The target is bacterial cyclic pyranopterin monophosphate synthase.

Target sequence: MQTQMIDVGAKETTRREATASGAIRMKPETAQMTQSATLPKGNALETARVAAILAAKNTPQIIPLCHPLLLSGVDCDFEIDLENGVITATASVRCSGQTGVEMEALTAVSAALLTIYDMTKGVDETLEIENIVLRKKTGGKSGDFVRV

Starting nanobody, numbered sequentially rather than by an antibody scheme: EVQLVESGGGLVQPGGSLRLSCAASGFTFSLSDMYWVRQAPGKGLEWVATILAFFNKTYYVDSVKGRFTISRDNAKKSLYLQMNSLRAEDTAVYYCARGNLIVRSSGGSTMRIDYRGQGTLVTVSS

In silico complex, binder last:
Amino acid sequence: MQTQMIDVGAKETTRREATASGAIRMKPETAQMTQSATLPKGNALETARVAAILAAKNTPQIIPLCHPLLLSGVDCDFEIDLENGVITATASVRCSGQTGVEMEALTAVSAALLTIYDMTKGVDETLEIENIVLRKKTGGKSGDFVRV
Amino acid sequence: EVQLVESGGGLVQPGGSLRLSCAASGFTFSLSDMYWVRQAPGKGLEWVATILAFFNKTYYVDSVKGRFTISRDNAKKSLYLQMNSLRAEDTAVYYCARGNLIVRSSGGSTMRIDYRGQGTLVTVSS
């Protein structure tokens, strides 16, 4: 009989966190309107933050093989690079569970960027969503991941 | 190469005025939000004022509202801070800065400064 110490420890609930980022490229003027909340459809960043939270919570309905998780936190921050016309969304998702939350973080970023796209498309025809990637995950059995 | 060079600091009595200037080069000034920040002796950096690249919007920390005016001249690639009714508490090294706005989930906004100048000293003293 093999020792079972590792198997018992590997099944315990751990604190897990994942961080993802992605960007939307636009004209600098559109980025300024987004920053100043002067878009015709309203405050895109505030709406996108809510969309990210809802998307993280509803990830199993979007990504079919993901199982439901009870999330303990979802944060979504935005950085506006006006000169280059880029808004970067970064989402962090936390839970206590036996599986990671990387898909929840990626889905949150995706929803945030799609929301910004929807709310800016009336004033900008050059929009591009790009570089949706996992940046970091922690609390997993196989160790942490950090993208460089 | 991005460069920001401040000037116009000096010694002034309380109630006096100074005008700070910042010459910018190495980036597209007209497409950048610009900032003044200051560092009082023994303190950290404090945001003072912001001027947006578009729409001529300006913002100020509460302690300087009504006394300081930020402005820009895109043709001269220059940023200015007119400081009136100066107080001893305004004594600091003032930096011209460029950076990106960060909108946090906690509801606040901060700036990530990617470049600042060497600063110009303002001393308000009798």

All structures and binding outcomes here are computed predictions, not measurements.

## Step 1: D33N

Q: Briefly, what does D33N do for binding?

A: It improves predicted binding. Binder residue 33, in CDR1, hydrogen-bonds to Q35 on a target helix both as aspartate and as asparagine. Since the bond survives, the gain may come from shedding a negative charge near a site rich in acidic residues. This variant becomes the current lead.

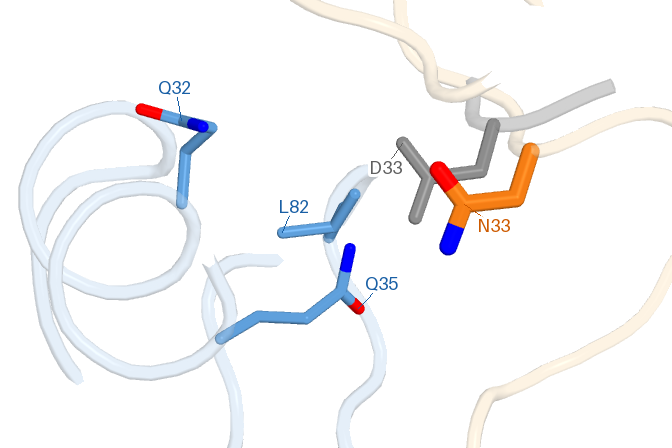
D33N, with the old side chain in gray, the new one in orange, and target residues Q32, Q35 and L82 in blue. In every panel, a dashed line is a polar contact in that particular model; only those that persist from model to model count as bonds in the text.

## Step 2: R104F

Q: If R104F were adopted, would it be worth keeping?

A: No, predicted binding declines sharply. In the current lead, R104 of CDR3 forms a salt bridge with D77 on a target strand. Phenylalanine has no charge to offer, which may explain the loss, but the variant cannot be placed reliably on the target, so its contacts are unknown. R104 stays.

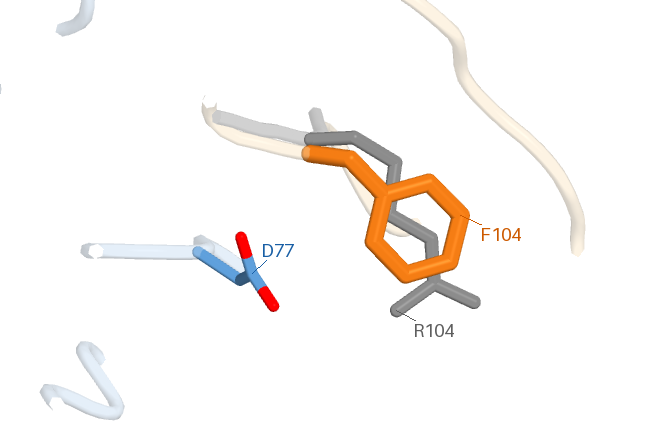
R104F beside target residue D77.

## Step 3: Y59L

Q: Would Y59L make the binder better?

A: Probably not; modelled binding looks unchanged. Neither tyrosine nor leucine at this CDR2 position keeps any contact with the target, so the ring and its hydroxyl seem to add little. The change is not kept.

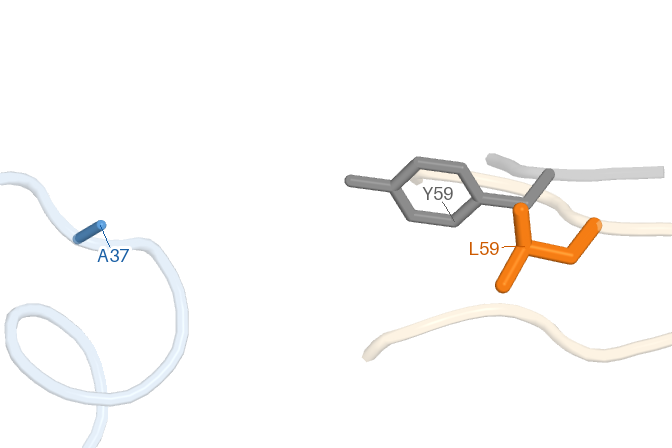
Y59L with target residue A37.

## Step 4: R104Y

Q: Gain, loss or no change from R104Y?

A: A predicted loss. Tyrosine can donate a hydrogen bond, but it cannot reproduce the salt bridge to target D77, and again the modelled complex is too uncertain to read. Both aromatic replacements fare worse than arginine, suggesting that a flexible, positive side chain suits this spot. The current lead stands.

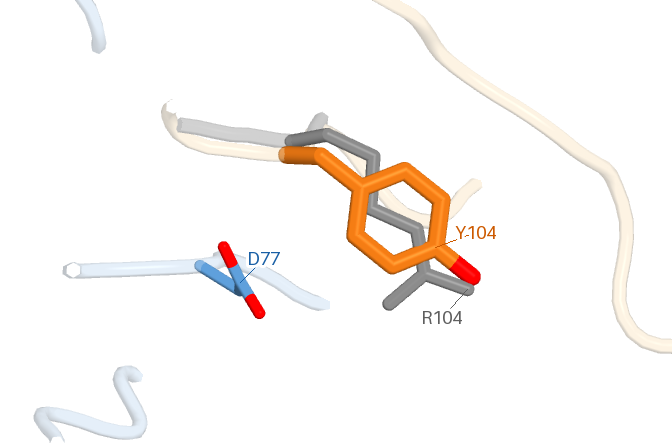
R104Y beside target residue D77.

## Step 5: F54G

Q: How does F54G change affinity for the target?

A: It is predicted to raise it greatly. F54 in CDR2 rests against Q32 on the target helix, whereas glycine only grazes it. Nearby, binder L52 gains contact with target Q35, and binder F55 with target M33 and S36, while binder T28 loses its hydrogen bonds and packing with target E83. One reading is that the ring keeps CDR2 from settling against the helix. F54G joins D33N in the current lead.

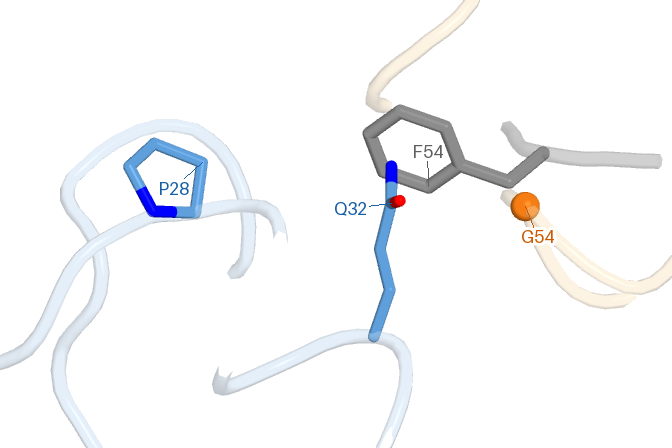
F54G with target residues P28 and Q32.

## Step 6: G108A

Q: Would the G108A variant bind better or worse than the current lead?

A: Neither; it is expected to bind about equally well. This CDR3 position makes no lasting contact with or without the added methyl group. Binder R104 stops packing against target D77 at no apparent cost, so that particular contact may matter little. Glycine is retained.

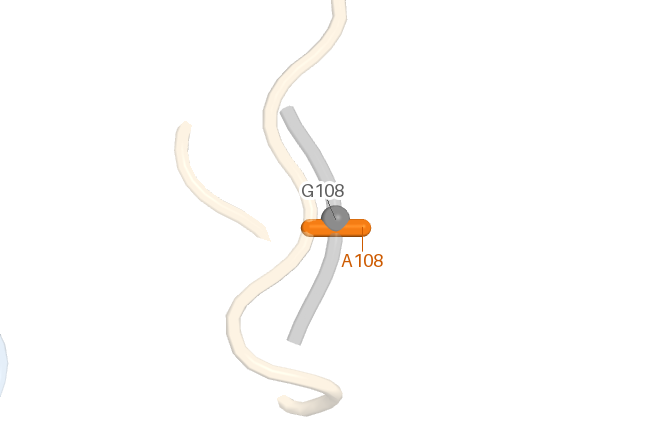
G108A, with no target residue near enough to draw.

## Step 7: F55N and S109L

Q: In short, what do F55N and S109L together do for binding?

A: They improve it in the prediction. F55 in CDR2 lies against target Q32, M33, S36 and T38, while the smaller, polar N55 just brushes S36. Residue 109 in CDR3 has no stable contact in either form.

Elsewhere, binder R98 gains a salt bridge with target E83 and binder L101 settles against target Q35. Binder L52 gives up its packing with Q35, and binder K57 its hydrogen bond and packing with S36. The binder seems to trade CDR2 contacts for more useful CDR3 ones, though neither change can be credited alone. Both enter the current lead.

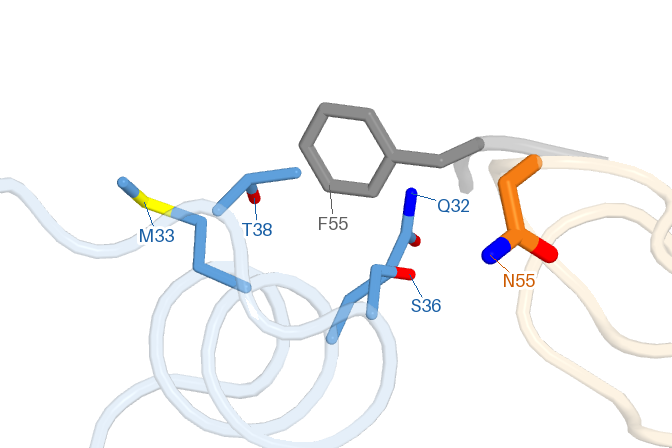
F55N with target residues Q32, M33, S36 and T38.

## Step 8: F27M and R98K

Q: Would F27M and R98K be worth keeping as a pair?

A: Not especially; computed binding hardly moves. Residue 27 in CDR1 only skims target E83 either way, and lysine at binder position 98 preserves arginine's salt bridge to E83. Binder T28 also comes to rest on E83. Either positive side chain appears able to serve here, and neither change is carried forward.

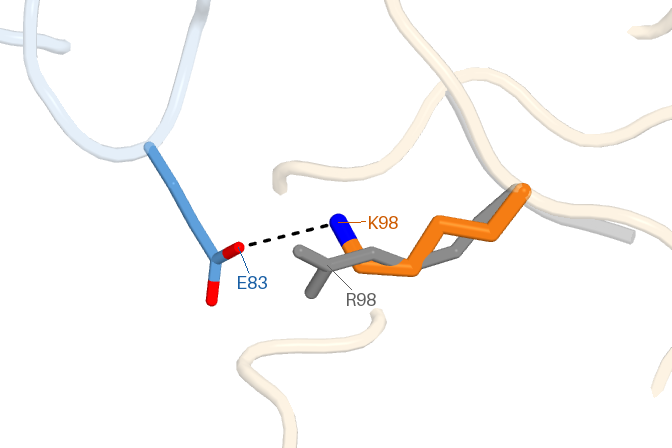
R98K beside target residue E83.

## Step 9: N100R

Q: Does N100R make for a better binder?

A: Probably not; predicted binding looks worse. N100 in CDR3 hydrogen-bonds to target E79 and lies along E79, I80 and D81. Arginine keeps that packing and replaces the hydrogen bond with salt bridges to E79 and D81. Those look attractive, so the contacts alone do not explain the decline. Perhaps the short amide fits better, or arginine pays too much for losing water and mobility. N100 stays.

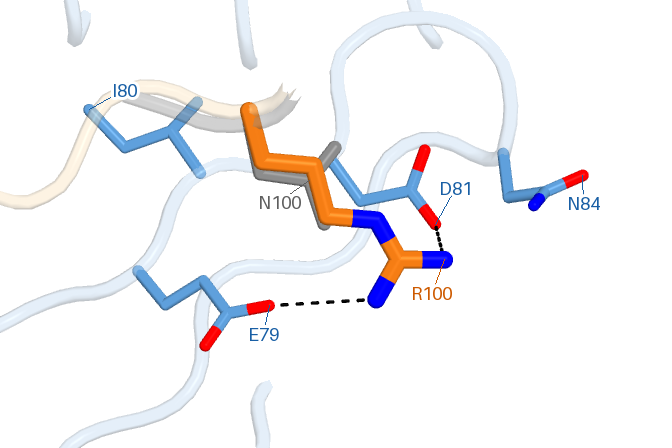
N100R with target residues E79, I80, D81 and N84.

## Step 10: G54T and R112H

Q: Do G54T and R112H bring a gain, a loss or no change?

A: A large predicted loss. Where glycine hardly meets the target, T54 presses against Q32, Q35 and L82 and hydrogen-bonds to Q35. Binder L31 also picks up contact with Q32. In CDR3, H112 still lies against target E79, but a hydrogen bond replaces arginine's salt bridge. Crowding at 54, weaker charge pairing at 112, or both could be responsible. The pair is dropped.

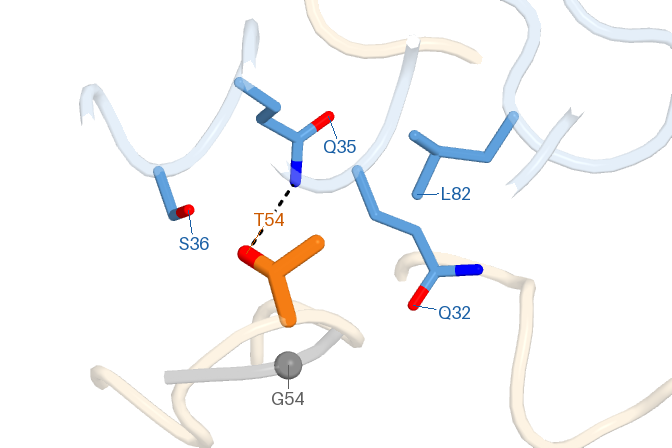
G54T with target residues Q32, Q35, S36 and L82.

## Step 11: N33S and G54F

Q: What happens to affinity with N33S and G54F together?

A: It is expected to fall steeply. Serine at binder position 33 loses the hydrogen bond to target Q35, and the ring at 54 leans on target Q32 and S36, where glycine only grazes Q32. New packing of binder T28 and L31 with target E83, and of binder V103 with target L45, evidently does not compensate. This step cannot divide the blame, and neither change is kept.

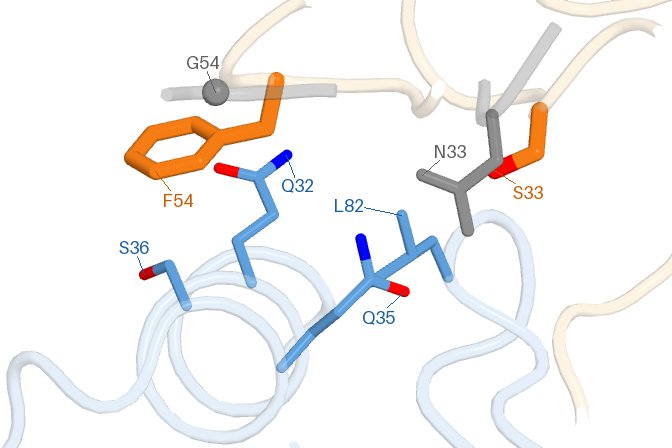
G54F and N33S with target residues Q32, Q35, S36 and L82.

## Step 12: N33S

Q: With N33S alone, would the variant bind better or worse than the current lead?

A: Far worse, by prediction. The hydrogen bond to target Q35 disappears again, and binder T28 and L31 again move onto target E83. Serine is polar but probably too short to reach Q35, as both aspartate and asparagine do. This change is enough by itself for a large setback, so N33 stays.

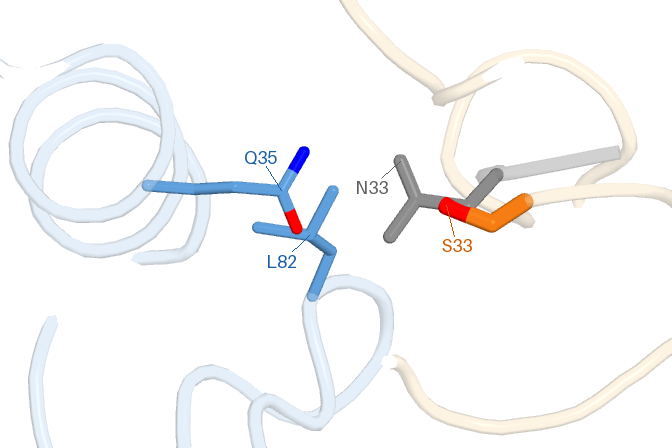
N33S with target residues Q35 and L82.

## Step 13: F27Y

Q: Briefly, how does F27Y affect binding?

A: It has essentially no predicted effect. Both rings at this CDR1 position make only glancing contact with target E83, and the added hydroxyl finds no partner on the target. The current lead keeps F27.

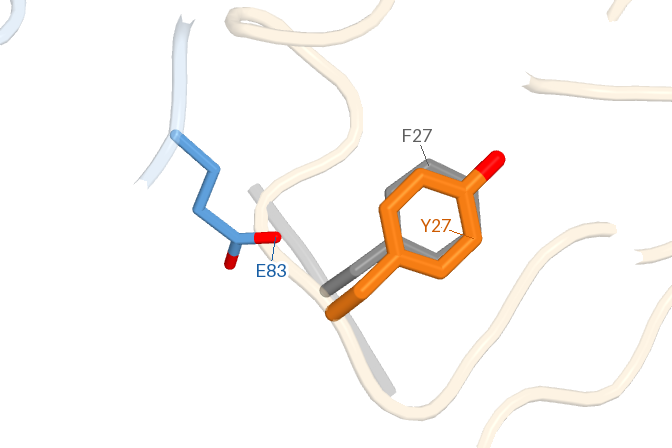
F27Y beside target residue E83.

## Step 14: G54F

Q: If G54F were adopted by itself, would it earn its place?

A: No, modelled binding declines. The ring packs against target Q32 and L82, more contact than glycine makes, but binder R98 loses its salt bridge to target E83. Bulk here may shift the binder away from better interactions, which agrees with the gain from removing this ring in step 5. G54 stays.

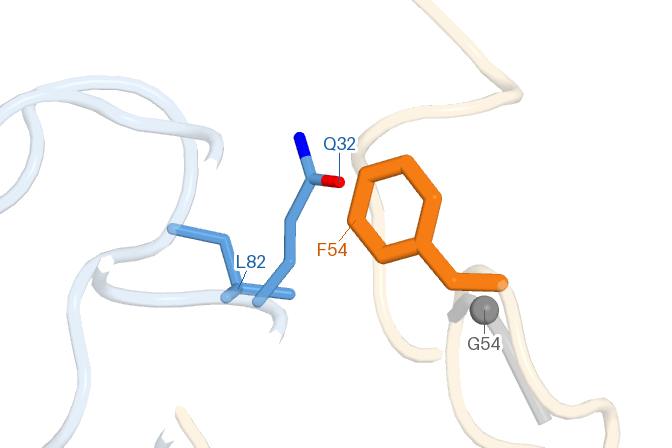
G54F with target residues Q32 and L82.

## Step 15: S30Q

Q: Would S30Q improve the binder?

A: Probably not; predicted binding is about the same. S30 in CDR1 just brushes target Q32, and the longer glutamine holds no contact at all. The position seems peripheral, and the change is left out.

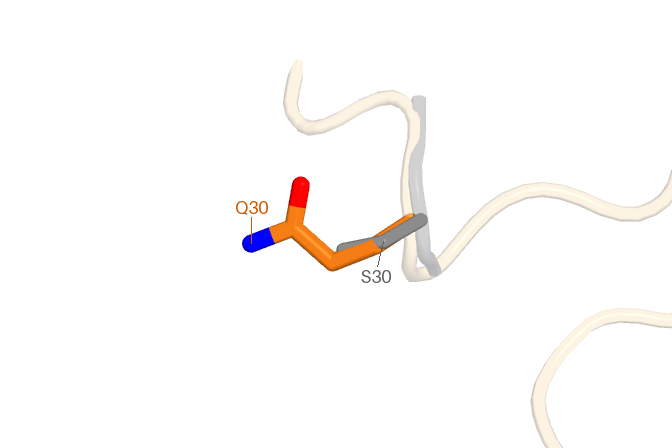
S30Q, with no target residue close enough to show.

## Step 16: L52S

Q: Is L52S a gain, a loss or neither?

A: A loss in computed binding. Leucine and serine at this CDR2 position each make only marginal contact with target Q35, so the contacts do not account for it. Leucine's hydrophobic bulk might help support the loop. L52 is retained.

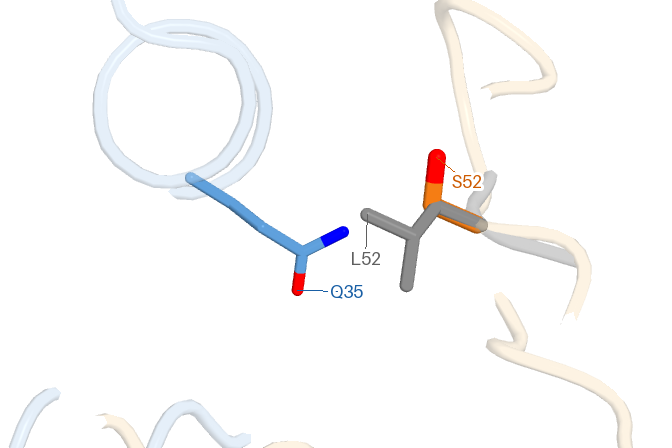
L52S beside target residue Q35.

## Step 17: N55F and I113P

Q: How do N55F and I113P change affinity?

A: They are predicted to lower it. F55 rests on target S36 and T38, where asparagine only skims S36. Binder residue 113 has no lasting contact either way, although proline could restrict the CDR3 backbone. The result fits a preference for asparagine at 55, but here, as in step 7, a second change clouds the comparison. Neither change is adopted.

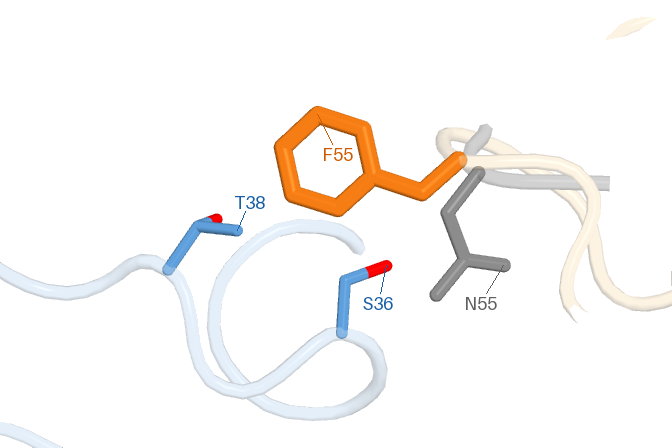
N55F with target residues S36 and T38.

## What the target wants

The best design overall is the variant from step 7, carrying D33N, F54G, F55N and S109L. It is predicted to bind far better than the start, and its interface is modelled with confidence.

Final sequence: EVQLVESGGGLVQPGGSLRLSCAASGFTFSLSNMYWVRQAPGKGLEWVATILAGNNKTYYVDSVKGRFTISRDNAKKSLYLQMNSLRAEDTAVYYCARGNLIVRSSGGLTMRIDYRGQGTLVTVSS

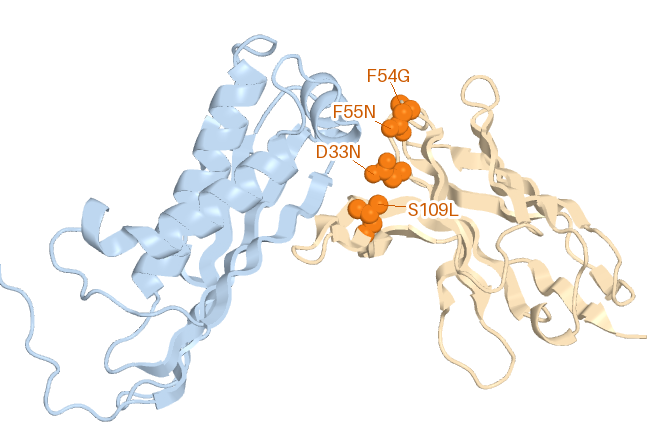
The whole final complex, with the target in pale blue, the binder in pale orange, and side chains that differ from the start as orange spheres.

The predictions favor a CDR3 that runs along the target strand from D75 to D81. Binder L101 and V103 form backbone-to-backbone hydrogen bonds with target I80 and F78, binder I102 rests on E79, and binder S105 hydrogen-bonds to C76 and D77. The acidic surface is met by positive side chains at binder position 98, facing E83, where lysine appears to serve as well as arginine, and at 112, where arginine faces E79. At 104, arginine is favored over aromatic rings, although its salt bridge is not a steady feature of the final model.

Two binder positions favor the neutral amide of asparagine: 100, which hydrogen-bonds to target E79, and 33, which reaches Q35 on the target helix. Beside that helix, the predictions favor glycine at 54, leucine over serine at 52 and, less certainly, asparagine at 55. Positions 27, 30, 59 and 108 tolerate the changes tried.

The predictions argue against serine or a negative charge at 33, arginine at 100, and bulk at 54. The last two add contacts yet lower predicted binding, so a side chain is best judged by how the whole interface fares around it.